# Mutating a minibinder against a Dyadobacter nuclear transport factor 2 family protein

The target was a nuclear transport factor 2 family protein from Dyadobacter.

Target sequence, possibly a single domain: MIDMKQFSNEWIEAWNDHDIEKILSHYSEDIEFYSPIIKQLGTNSEGVIRDKNTLKDYFQKALGLYPDLFFNLHEILVGTESLILFYSSVNNKKSAEFMQFDQEGKINFVRAHYN

Starting binder sequence: SEAELEARFRQAKQQFEDFVDENLPEELQERAKKEGYATLRVYKKAGDLEGALKAAREKLEEVKKLA

Co-folded model of the target and the binder:
């Protein structure tokens, strides 16, 4: 069983390090990543990313647009092979991010939510 | 070695974060971490791991003055 608190802290640390490879190491090659921001950044019109190379480009664009990006974790909610992270991001905007894990402990499905 | 220097940097960074979490008033913790991470990223982007280690140790000393 994945230690969800440790996973969350390491995920947050990777983002706060702005370390693209460390961030991507949390994700499966089979990733399905949904976010309303995907459309806003012009990554694709469907609002979903289904491969790690595109996900890398998407995350790199976000780090470039927000060089002061810092996530402050508030809470986690643990589900069956899944997790919701509640955290503050850029401009104190709140995010609730659903993550599902595969058998290797990698994220294979995300739905991100913002206020 | 580079691997040993990386390990020492990670330890110094963790000591900084642990100190902030355990000793600073809650209202100061986010800013201290944000400033610490921002400083350390400058050295990381420059490829200066020795500078990053020194900076992590200096950040720890800075936050000790706030406690």
């Amino acid at each position: 069983m994945i230690d969800m608190k440790q996973f969350s802290n390491e995920w947050i640390e990777a983002w706060n390090d702005h370390d693209i490879e460390k961030i991507l190491s949390h994700y499966s090659e089979d990733i399905e990543f949904y976010s309303p921001i995907i459309k806003q950044l012009g990554t694709n019109s469907e609002g979903v990313i289904r491969d790690k190379n595109t996900l890398k480009d998407y995350f790199q664009k976000a780090l470039g647009l927000y060089p002061d990006l810092f996530f402050n974790l508030h809470e986690i909610l643990v589900g069956t092979e899944s997790l919701i992270l509640f955290y503050s991001s850029v401009n104190n905007k709140k995010s609730a991010e659903f993550m599902q894990f595969d058998q290797e402990g990698k994220i294979n499905f995300v739905r991100a939510h913002y206020n | 070695s580079e691997a040993e220097l990386e390990a020492r940097f990670r330890q110094a960074k963790q000591q900084f974060e642990d100190f902030v979490d355990e000793n600073l008033p809650e209202e100061l913790q986010e800013r201290a971490k944000k400033e610490g991470y921002a400083t350390l990223r400058v050295y990381k982007k420059a490829g200066d791991l020795e500078g990053a280690l020194k900076a992590a140790r200096e950040k720890l000393e800075e936050v000790k003055k706030l406690a």

All structures and binding outcomes here were computed predictions, not measurements.

## Round 1: Lys33Arg + Lys34Ala

Lys33Arg + Lys34Ala was predicted to diminish binding sharply relative to the starting design. Both lysines, on the binder's second helix, had rested against target Phe70, and the variant could not be placed reliably on the target. Lysine's long hydrocarbon stem can cover an aromatic ring, so alanine may have been too short, though the arginine could also have contributed.

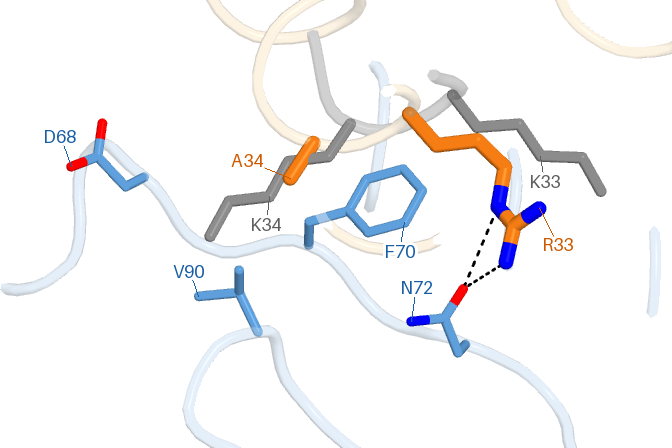
Lys33Arg + Lys34Ala near target Asp68, Phe70, Asn72 and Val90, with old side chains gray, new ones orange and target residues blue. Each close-up shows one of several predicted models, with close polar atoms joined by dashes; only those that persist from model to model count as bonds in the text.

## Round 2: Lys13Asn + Arg41Met

Predicted binding diminished greatly with Lys13Asn + Arg41Met. Lys13, on the binder's first helix, had formed salt bridges with target Glu13 and Asp17. Arg41, on its second, had hydrogen-bonded to target His18 and the backbone of Asn16 and Pro67. No dependable complex emerged, plausibly because both positive charges were gone and methionine's side chain cannot donate those bonds.

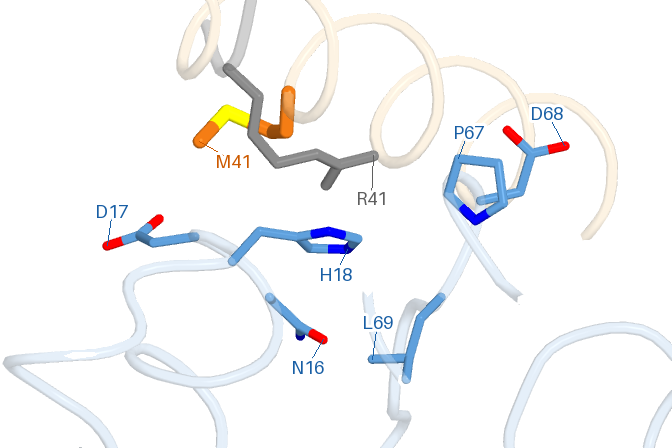
Arg41Met beside target Asn16, Asp17, His18 and Pro67.

## Round 3: Lys13Arg + Lys34Pro

Lys13Arg + Lys34Pro was expected to diminish binding. Binder Arg13 kept the salt bridges, Pro34 touched target Phe70 and Val90, and binder Lys33 gained a hydrogen bond to target Asn72. However, binder Glu30 no longer nestled against target Phe70 and Asn72. Proline may have distorted the second helix, although its effect was not isolated.

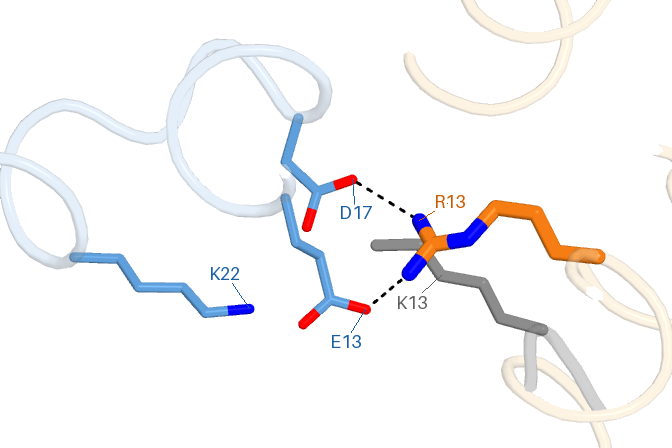
Lys13Arg with target Glu13, Asp17 and Lys22.

## Round 4: Lys13Leu + Arg41Leu

With Lys13Leu + Arg41Leu, modelled binding diminished steeply. Leucine could replace neither the salt bridges of binder Lys13 nor the hydrogen bonds of Arg41, and the binder's position became uncertain. As in round 2, this suggested that the polar patch around target Asp17 favored charged, hydrogen-bonding partners.

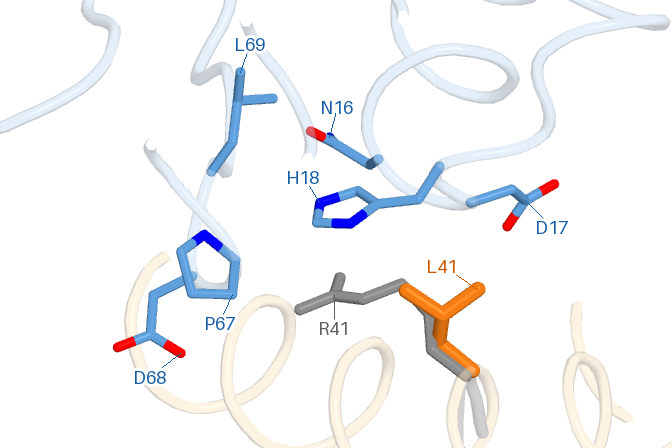
Arg41Leu, overlaid on the earlier design's pose, near target Asn16, Asp17, His18 and Pro67.

## Round 5: Lys34Leu + Lys44Gln

The pair Lys34Leu + Lys44Gln was predicted to diminish binding severely. Binder Lys34 had lain against target Phe70, while Lys44, farther along the same binder helix, had formed a salt bridge with target Asp19. The variant had no convincing bound arrangement. Losing positive charge beside an acidic surface was one possible cause.

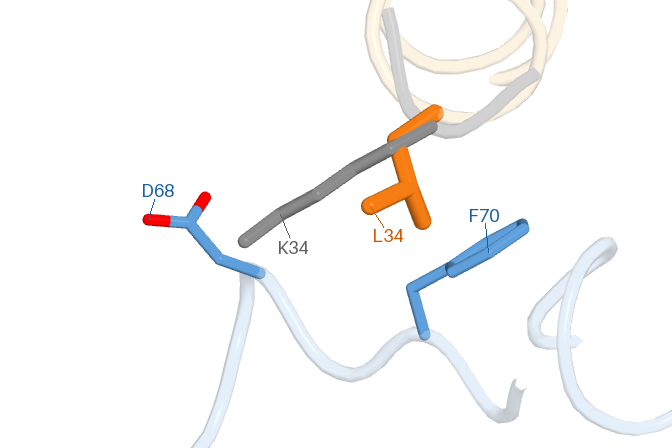
Lys34Leu, superimposed on the earlier design's pose, beside target Asp68 and Phe70.

## Round 6: Arg8Glu + Glu30Val

Arg8Glu + Glu30Val was predicted to boost binding, and both mutations were carried forward in the best design so far. On the binder's second helix, Val30 gave up glutamate's hydrogen bond to target Asn72 but still touched that residue and Phe70. A compact nonpolar group may have suited the aromatic ring better than a carboxylate. Binder position 8 had no lasting target contact before or after, but an indirect contribution remained possible.

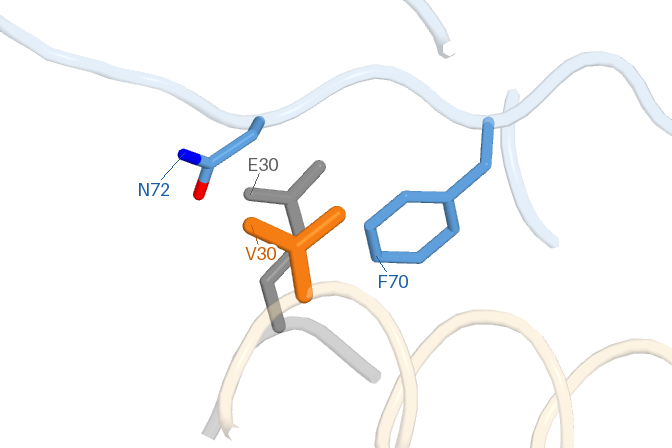
Glu30Val next to target Phe70 and Asn72.

## Round 7: Lys34Glu + Tyr37Asn

Against the best design so far, Lys34Glu + Tyr37Asn greatly diminished computed binding. In that design, binder Lys34 touched target Phe70 and formed a salt bridge with Asp68, while binder Tyr37 spanned target Asn16, Asp17 and Phe70. The variant could not be positioned with confidence. Glutamate probably repelled target Asp68, and asparagine lacked tyrosine's broad ring.

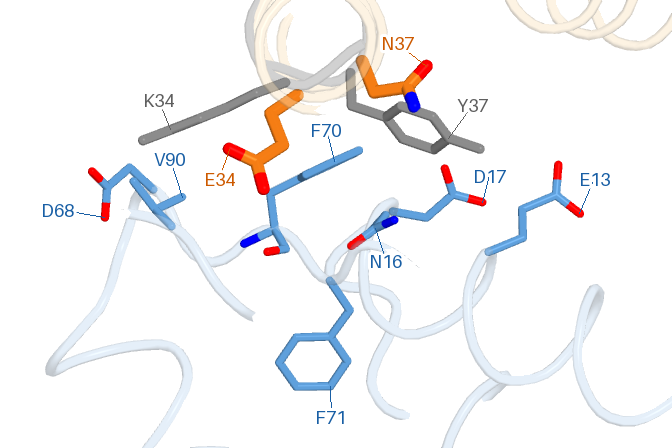
Lys34Glu + Tyr37Asn, overlaid on the earlier design's pose, near target Asn16, Asp17, Asp68 and Phe70.

## Round 8: Lys13His + Arg41Asn

Binding was expected to diminish markedly with Lys13His + Arg41Asn. Binder Lys13 had paired with target Glu13 and Asp17, and binder Arg41 had reached the backbone of target Asn16. The shorter, largely uncharged replacements gave no trustworthy complex, suggesting that polarity alone was not enough for this pair of positions.

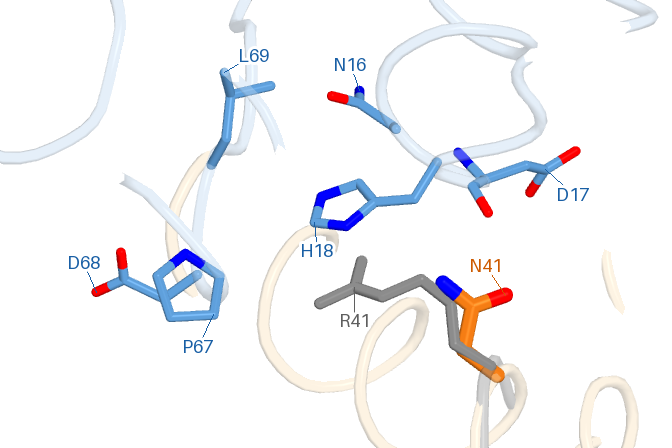
Arg41Asn, placed on the earlier design's pose, with target Asn16, Asp17, His18 and Pro67.

## Round 9: Glu17Asp + Val30Leu

Glu17Asp + Val30Leu strongly diminished predicted binding. Shortening binder Glu17, on the first helix, ended its close approach to the similarly charged target Glu13. However, binder Leu30 kept target Phe70 while losing Asn72, and binder Tyr37 lost touch with target Asp17. The larger leucine may have fitted poorly enough to outweigh any relief from repulsion.

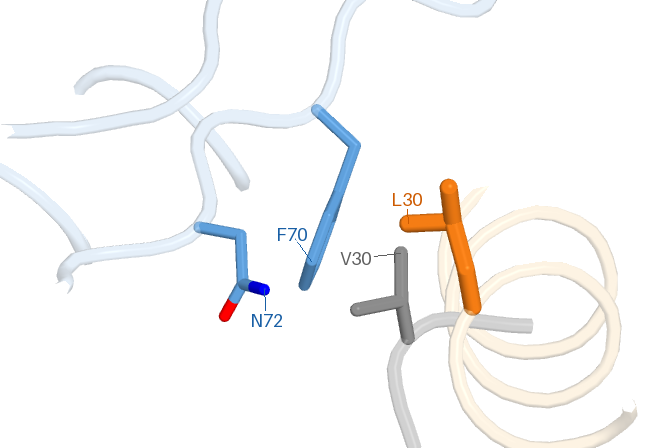
Val30Leu beside target Phe70 and Asn72.

## Round 10: Val30Ile + Tyr37Thr

Modelled binding diminished sharply after Val30Ile + Tyr37Thr. Binder Ile30 only grazed target Phe70 and Asn72, while binder Thr37 retained target Asn16 and Phe70 but not Asp17. Binder Glu17 also ceased to crowd target Glu13. Looser packing was a likely explanation, with neither mutation singled out.

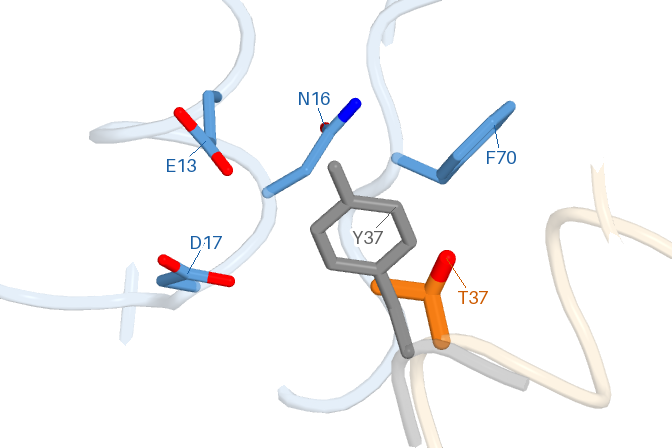
Tyr37Thr with target Glu13, Asn16, Asp17 and Phe70.

## Round 11: Glu17Leu + Arg31Glu

Glu17Leu + Arg31Glu boosted predicted binding, and both mutations joined the best design so far. Binder Leu17 made no persistent target contact, but it removed a negative charge near target Glu13. Position 31, on the binder's second helix, had no regular contact with either side chain. Reduced repulsion was a reasonable inference, though Arg31Glu might have helped, and rounds 9 and 10 had shown that such relief did not guarantee a gain.

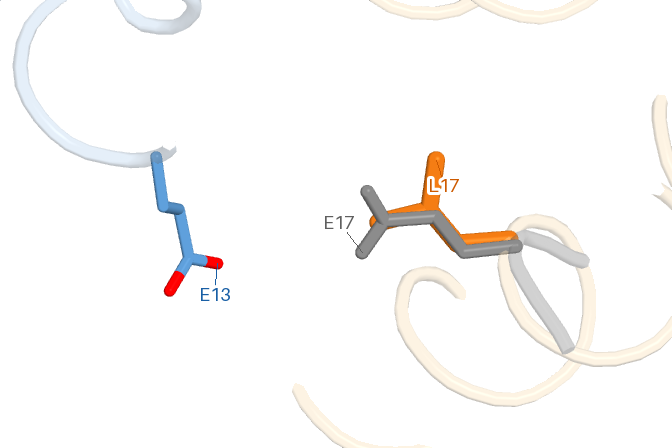
Glu17Leu near target Glu13.

## Round 12: Val42Lys + Lys44Ile

Val42Lys + Lys44Ile left predicted binding essentially unchanged and was not kept. Neither position on the binder's second helix engaged the target consistently, before or after. The salt bridge from binder Lys44 to target Asp19 was no longer a regular feature of the best design so far, so there was presumably little to lose.

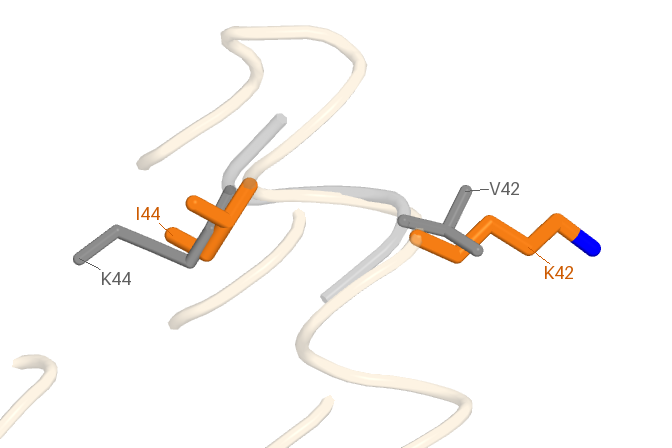
Val42Lys + Lys44Ile, with no target residue close enough to draw.

## Round 13: Arg10Lys + Lys54Arg

Binding was expected to stay about the same with Arg10Lys + Lys54Arg, and the pair was set aside. These positions, on the binder's first and third helices, had no sustained target contacts in either version. Both mutations also preserved charge, consistent with the neutral outcome.

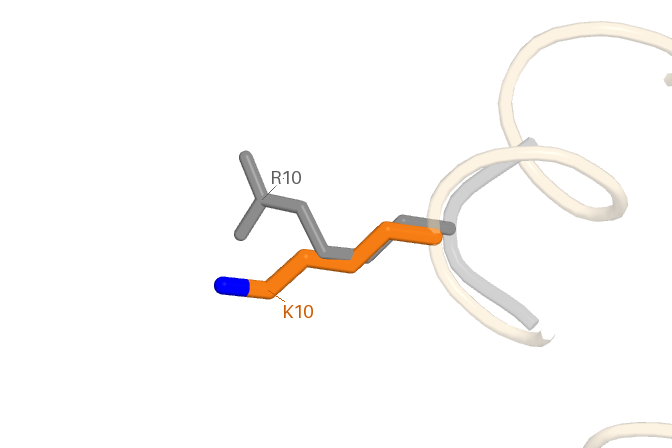
Arg10Lys, with no target residue within drawing range.

## Round 14: Phe16Ala + Val42Lys

Phe16Ala + Val42Lys was computed to diminish binding. Neither binder position held a target contact before or after, and binder Lys13 merely lost its proximity to the positive target Lys22, so the contacts did not explain the result. Because Val42Lys had been tolerated in round 12, suspicion fell on Phe16Ala, which removed a first-helix ring that may have supported the binder's fold.

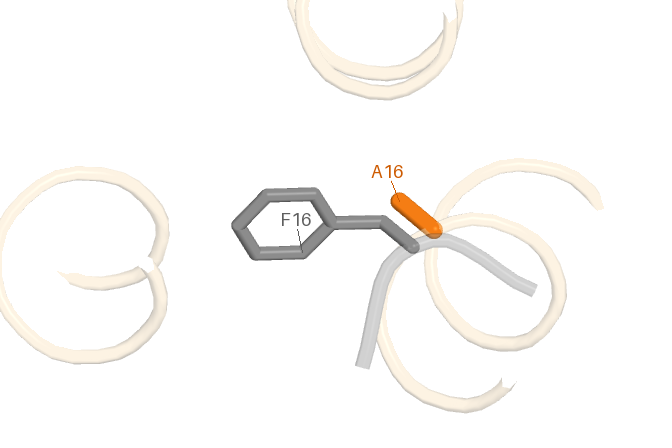
Phe16Ala, with no target residue near enough to show.

## Round 15: Lys33Ile + Lys34Phe

With Lys33Ile + Lys34Phe, predicted binding diminished drastically. Both binder lysines had leaned on target Phe70, and binder Lys34 had also paired with target Asp68. Their hydrophobic replacements yielded no reliable placement. This patch seemingly favored a flexible stem with a charged tip over nonpolar bulk alone.

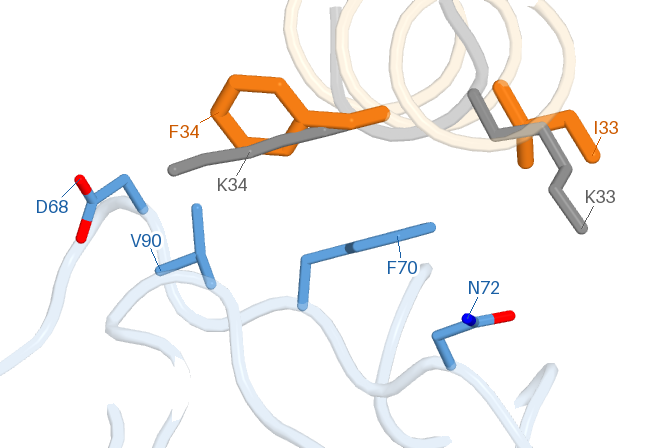
Lys33Ile + Lys34Phe near target Asp68, Phe70, Asn72 and Val90.

## Round 16: Glu6Lys + Phe16Ala

Glu6Lys + Phe16Ala was predicted to diminish binding greatly. Both sites, on the binder's first helix, lacked stable target contacts before and after. Elsewhere, binder Arg41 lost its hydrogen bond to the backbone of target Pro67, although binder Lys44 regained its salt bridge with target Asp19 and binder Lys13 no longer sat near target Lys22. Another setback involving Phe16Ala fitted a structural role for that ring, but Glu6Lys may have added to the cost.

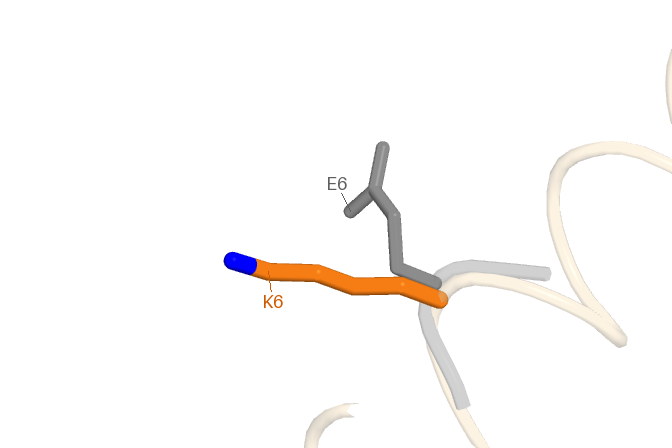
Glu6Lys, with no target residue close enough to appear.

## The final design: Arg8Glu + Glu17Leu + Glu30Val + Arg31Glu

The best design overall combined the mutations from rounds 6 and 11, which together were predicted to boost binding greatly over the start, with a confidently modelled interface.

Final binder sequence: SEAELEAEFRQAKQQFLDFVDENLPEELQVEAKKEGYATLRVYKKAGDLEGALKAAREKLEEVKKLA

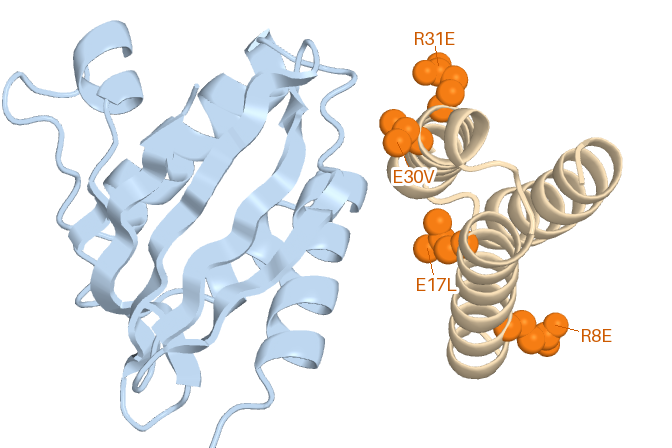
The final complex, with the target pale blue, the binder pale orange and side chains that differ from the start as orange spheres.

## What this target wanted from a binder

The predictions favored an interface carried mainly by the binder's second helix. Around target Phe70, they preferred compact, nonpolar Val30, the long stems of Lys33 and Lys34, and aromatic Tyr37 on the binder. Long, positive side chains served the polar sites: binder Lys13 paired with target Glu13 and Asp17, binder Lys34 paired with target Asp68, and binder Arg41 hydrogen-bonded to target His18 and the backbone of Asn16 and Pro67. An uncharged binder residue at position 17 appeared to suit nearby target Glu13.

Because mutations came in pairs, these individual preferences remained inferences. On the binder, the predictions argued against removing positive charge at positions 13, 34 and 41, enlarging Val30, shrinking Tyr37, putting proline in the second helix, or trimming Phe16 simply because it lacked a target contact.